# Minibinder mutations against RsfS

The target is the ribosomal silencing factor RsfS from Cyanophyceae.

Target sequence: MTKSHLHIENYSTEQKINQPTSSSISSQEFALMIADAADDRKANNIILLNVEKLSYLADYFVIMTGFSQPQLRAISMAIEDKVYEKLHRLPTRIEGKNEGNWILHDYGDVIAHIFLPEARDFYDLEAFWGSAERTIFQSK

Starting binder: HMTREEREARQRELRGLIEEAAAEILRLLDLYDEVQREIARADGEEERALRRRAARVRSQAIDAIANYVDKASALVDVIKAGQ

Backbone model:
């Protein structure tokens, strides 16, 4: 029983630490690329939540703040552009573009959430996934 | 134009809707996990039908998350209007 957990951890740890591949980027590396694209457009307080152990829905959420509706759209566009340029991936859906308080990009394995500050102060979404391992993205 | 009492009633209503949305997210995530387990044991046409169902359930879960955020945003707006 415990050997299967140890076996899985060993394989994952060794391969993920030192072996990025162009055809098989990890969900964590993908989430970091999204965060980096958002940072280029001055997104604030960018957080990665590892939800892999909590749900089949996605492996990571990337949550961030923009300070105006035009900035939310600029961040959204920067994410789309970088992800397409580097990975030739398109989001399966985008929500919230017209409402302006929040934008969601669903890539399948990673879901990005771009909030205005007041909408994000809703700790409930991050608290909803409060058991998730949390990484704060350090901006340059 | 809203009175204090009207704002407080709207806040209670929105908190209820948020709670309902959170419960719906959990329900859909459980359903999605169940369908994924069924896929693991299926083959052929049964597997293909289950994968189509999984896609629909996942889309519903994303819709439920969007509804949650929408109701939360509305609550923030009502709270700000009373400040």

The structures and binding effects described here, however plausible, are computed predictions rather than measurements.

## 1. L75R

Binder L75, on helix 2, rests against target F122. What does L75R do?

The ranking hardly moves, and the starting design remains the parent. R75 finds no lasting partner on the target, which suggests that this leucine contributes little.

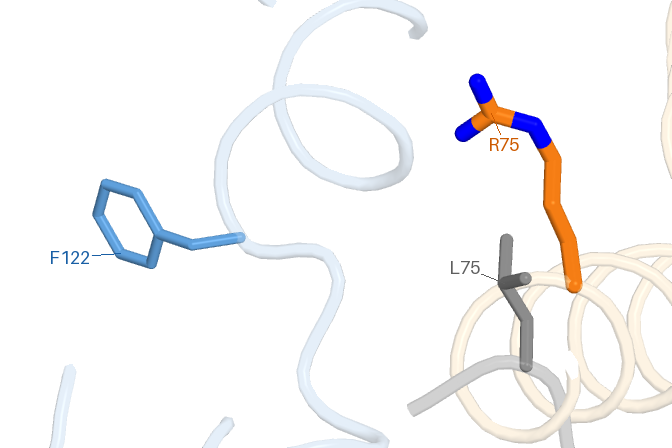
L75R beside target F122, with the old side chain gray, the new one orange and the target blue. Here and below, any dashes link polar atoms that lie close in one sampled model; the discussion ignores those that don't recur across predictions.

## 2. D33M

On helix 1, binder D33 lies against target Y56. How does D33M fare?

It ranks far worse and is dropped. The mutant cannot be placed reliably on the target, so no new contacts are available to explain the loss.

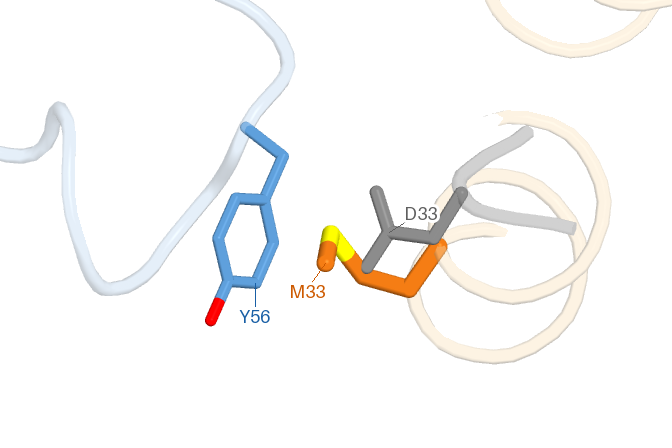
D33M beside target Y56.

## 3. S59Q

Binder S59, on helix 2, hydrogen-bonds to target R93 through both backbone and side chain. What follows from S59Q?

The mutation is predicted to impair binding severely, and serine stays. No dependable binding arrangement emerges; the longer glutamine may fit poorly beside R93.

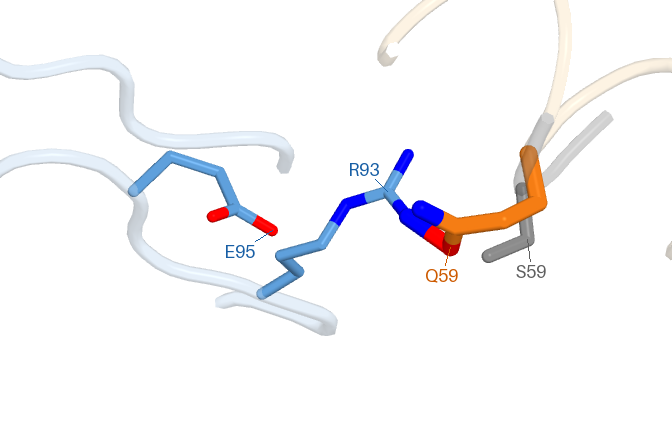
S59Q with target R93 and E95.

## 4. A66V

Midway along helix 2, binder A66 touches target W102. How does A66V compare?

This mutant ranks better and becomes the parent. V66 reaches target E95 as well as W102, while the binder shifts and its A22 leaves target F128. The larger nonpolar side chain probably fills space that alanine leaves open.

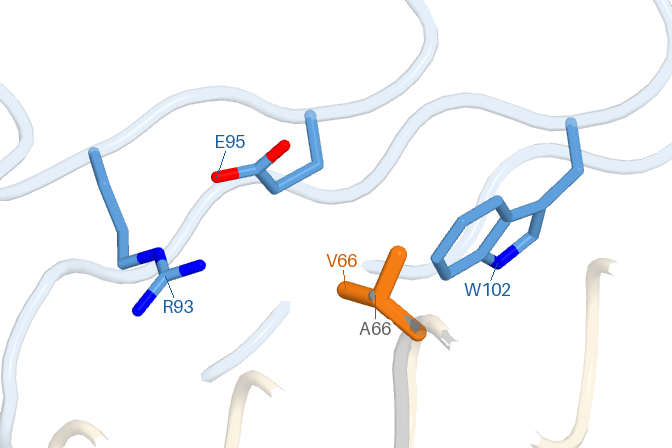
A66V with target R93, E95 and W102, the old binder superimposed on the new pose.

## 5. I65V

Binder I65, on helix 2, only grazes target L57 and H113. Does I65V matter?

The mutant is inferior by the score, so isoleucine stays. V65 meets target L125, and binder D33 gains a hydrogen bond to target S55. These gains do not explain the decline.

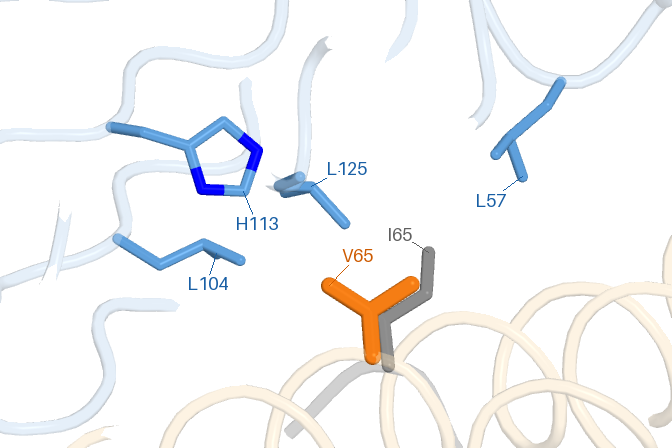
I65V among target L57, L104, H113 and L125.

## 6. I62V

Binder I62, on helix 2, contacts target L57 and R93. What is the effect of I62V?

Predicted binding is impaired, and the parent is retained. V62 keeps R93 but loses L57, so isoleucine's extra carbon seems useful for spanning the two in this parent.

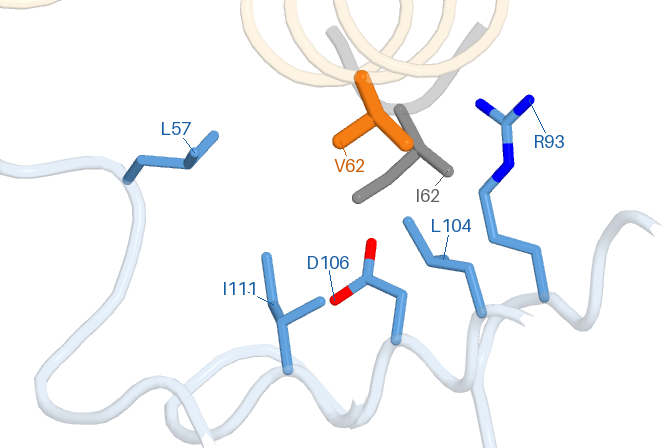
I62V with target L57, R93 and their neighbors.

## 7. V66T

Binder V66 sits against target E95 and W102. What happens when V66T swaps a methyl for a hydroxyl?

The mutant ranks worse, and valine stays. T66 touches only W102, and binder D63 now lies near the like charge of E95. Together with A66V, this suggests that the site favors nonpolar bulk.

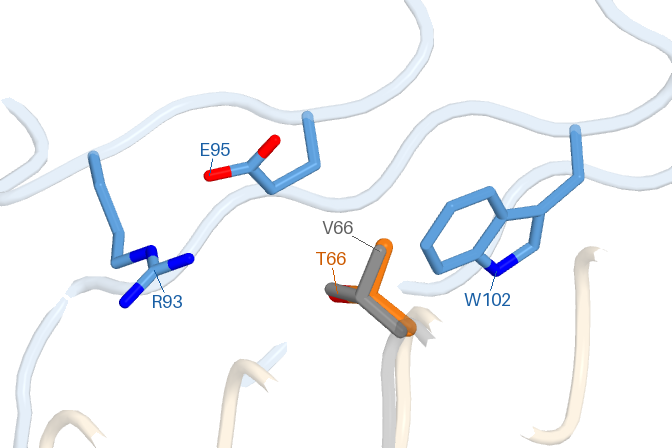
V66T with target R93, E95 and W102.

## 8. R37E

Binder R37, on helix 1, brushes target Y56. How does the charge reversal R37E rank?

It comes out about level and is not carried forward. E37 makes equally slight contact with Y56, so charge appears to matter little at this edge of the interface.

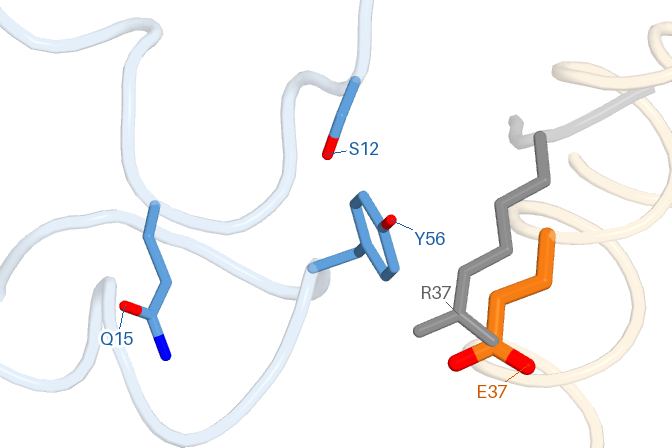
R37E with target S12, Q15 and Y56.

## 9. Y68I

On helix 2, binder Y68 leans on target Y123. What does Y68I change?

It is predicted to impair binding and is set aside. I68 still touches Y123, leaving the cause unclear, though a broad aromatic ring may cover this surface better.

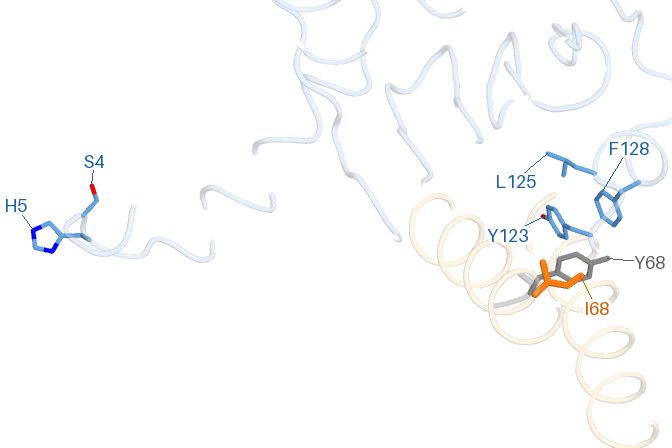
Y68I near target Y123, L125 and F128.

## 10. V69L

Binder V69, on helix 2, meets target W102 and Y123. Where does V69L rank?

Far better than the parent, which it replaces. L69 keeps both partners, adds target F115 and hydrogen-bonds through its backbone to Y123. The binder shifts, and its K80 loses a salt bridge to target E118. Leucine's longer reach probably fills this aromatic pocket more completely.

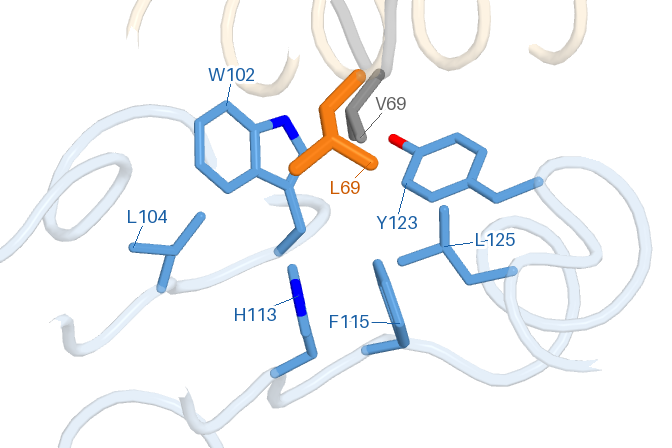
V69L among target W102, F115, Y123 and their neighbors.

## 11. R58F

Binder R58, on helix 2, forms a salt bridge with target D106, lies against L57 and hydrogen-bonds to the backbones of L57 and G108. What comes of R58F?

The mutant is far inferior by the score, and arginine stays. Its placement on the target becomes uncertain, plausibly because phenylalanine's side chain supplies neither charge nor hydrogen-bond donors.

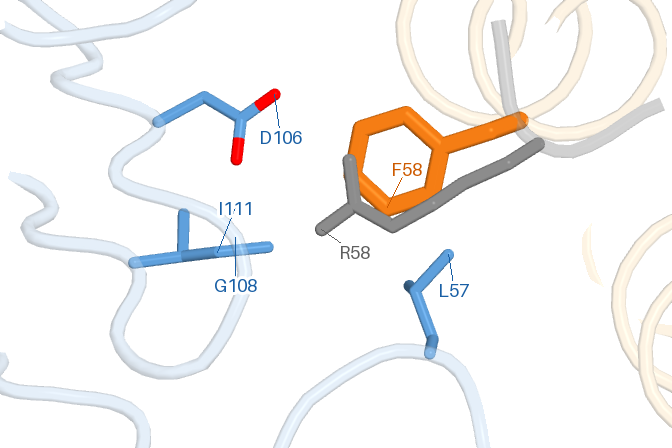
R58F with target L57, D106, G108 and I111.

## 12. K80R

Near the end of helix 2, binder K80 only just reaches target E118. How does K80R perform?

Predicted binding is essentially unchanged, and lysine is kept. R80 forms a salt bridge with E118, but at the rim, competition from water may leave such a pair worth little.

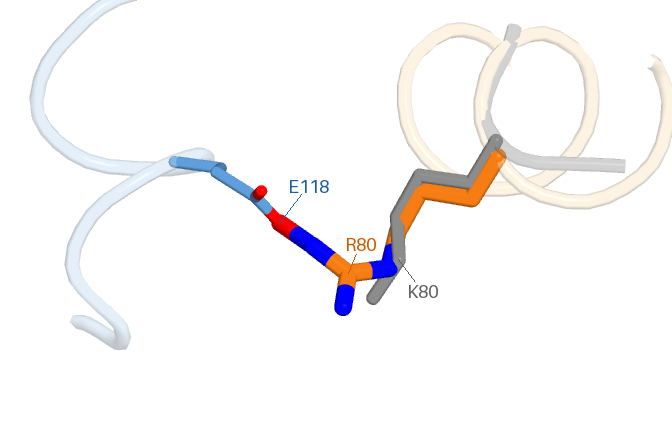
K80R beside target E118, the old binder superimposed on the new pose.

## 13. L69D

Binder L69 nestles among target W102, F115 and Y123, with a backbone hydrogen bond to Y123. What does L69D do?

It ranks worse, so leucine remains. D69 still touches W102 and Y123 and hydrogen-bonds to target H113, but loses F115. Binder K80 regains its salt bridge to target E118, while binder residues 68 and 69 lose their hydrogen bonds to Y123. Burying a charge among aromatic rings likely costs more than the new polar contacts repay.

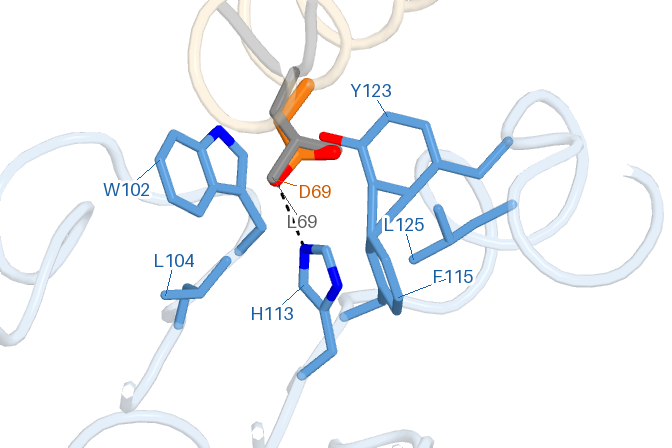
L69D among target W102, H113, F115 and Y123.

## 14. R58M

Binder R58 engages target L57, D106 and G108. How does R58M, with its long, flexible, uncharged side chain, compare?

Predicted binding is greatly impaired, and the parent stands. No reliable complex is obtained. Since both phenylalanine and methionine fare badly, arginine's charge and hydrogen bonds are probably what count.

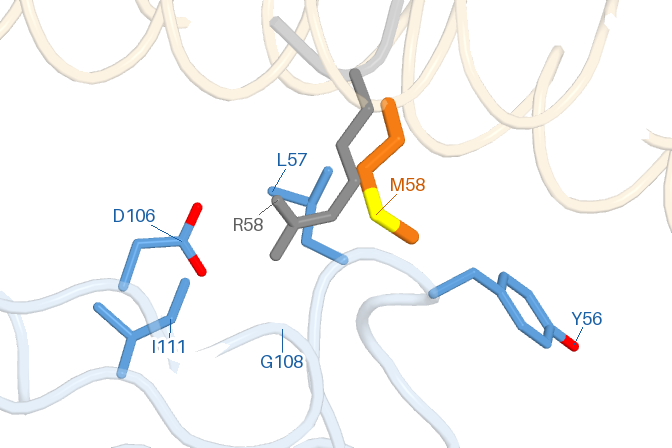
R58M with target L57, D106, G108 and their neighbors.

## 15. L29F

Binder L29, on helix 1, touches target L57 and W129. What is the result of L29F?

The two designs rank about equally, and leucine stays. F29 adds target S55 and F61, while binder A22 and Y68 gain contact with target F128. The site seems to tolerate a ring, but the extra contacts bring no clear advantage.

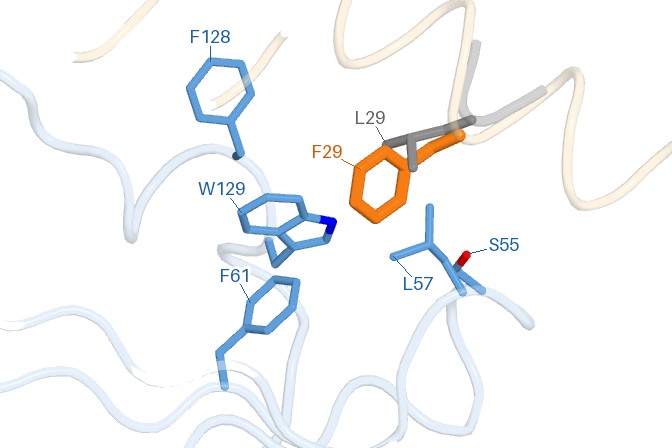
L29F with target S55, L57, F61, F128 and W129.

## 16. A72I

On helix 2, binder A72 lies against target F122 and Y123. How does A72I fare?

Superior by the score, it becomes the parent. I72 keeps both rings and adds target A119. Binder R15 now touches target F122, binder A22 meets target F128, and binder Y68 moves its hydrogen bond from the backbone of Y123 to that of F122. Fuller coverage of this nonpolar patch is the likely benefit.

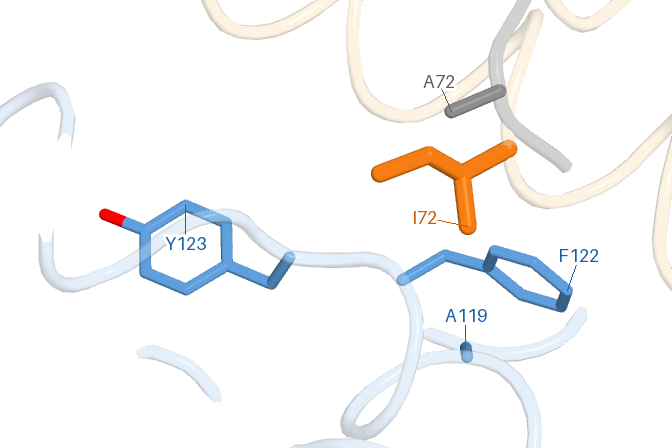
A72I with target A119, F122 and Y123.

## 17. S59D

In this parent, binder S59 makes only glancing contact with target R93. What does S59D bring?

The ranking is much the same, and serine is retained. D59 hydrogen-bonds to R93 through its backbone, without a salt bridge. Short side chains may fit here more easily than glutamine, although S59Q comes from a different parent.

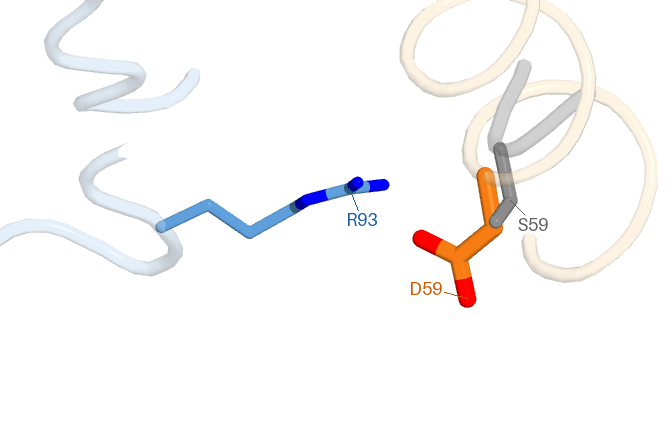
S59D beside target R93.

## 18. V76I

Binder V76, on helix 2, contacts target N101, E118, A119 and F122. Does V76I alter predicted binding?

Not appreciably, and valine stays. I76 keeps all but N101. Binder S73 gains a hydrogen bond to target W102, while binder R15, D77 and K80 lose their contacts with target F122, N101 and E118, respectively. Gains and losses may roughly cancel.

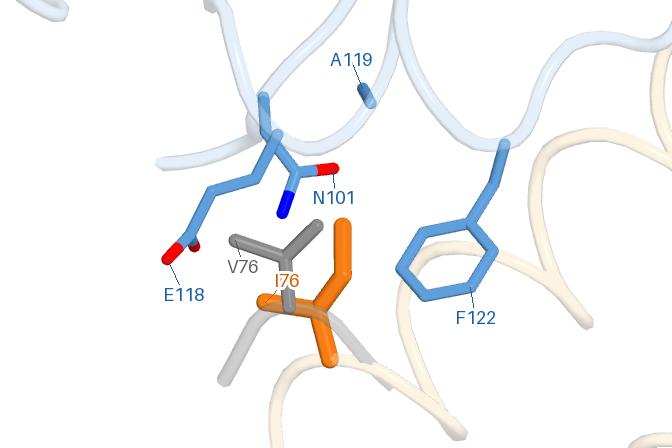
V76I with target N101, E118, A119 and F122.

## What the predictions favor

The best design overall carries A66V/V69L/A72I and ranks far better than the start, with a confidently predicted interface.

Final binder: HMTREEREARQRELRGLIEEAAAEILRLLDLYDEVQREIARADGEEERALRRRAARVRSQAIDAIVNYLDKISALVDVIKAGQ

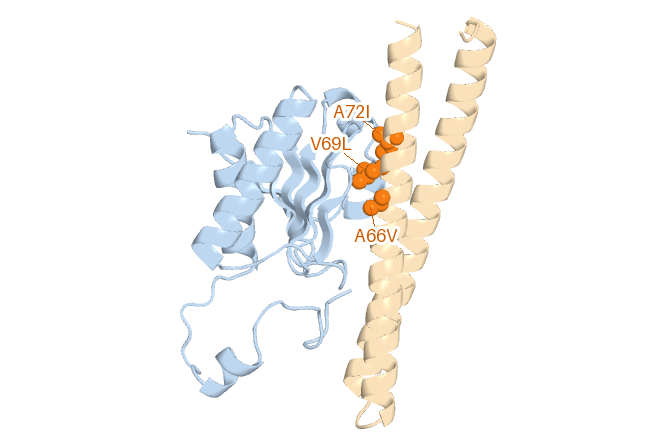
The final complex, with the target pale blue, the binder pale orange and the side chains of A66V/V69L/A72I as orange spheres.

The predictions favor nonpolar side chains along binder helix 2, sized to the target's aromatic surface: valine at 66 against W102, leucine at 69 among W102, F115 and Y123, and isoleucine at 72 against A119, F122 and Y123. They also favor keeping isoleucine at 62 and 65 and tyrosine at 68.

Binder R58 appears to be the polar anchor, pairing with target D106 and the nearby backbone. On helix 1, aspartate is much preferred to methionine at 33, beside target Y56, while leucine or phenylalanine serves at 29.

The changes to avoid in the binder, by these predictions, are nonpolar replacements for R58, glutamine at 59, smaller side chains at 62, 65 or 68, and polarity at 66 or 69. Changing the charge at 37, 59 or 75, or adding a salt bridge at 80, is expected to make little difference.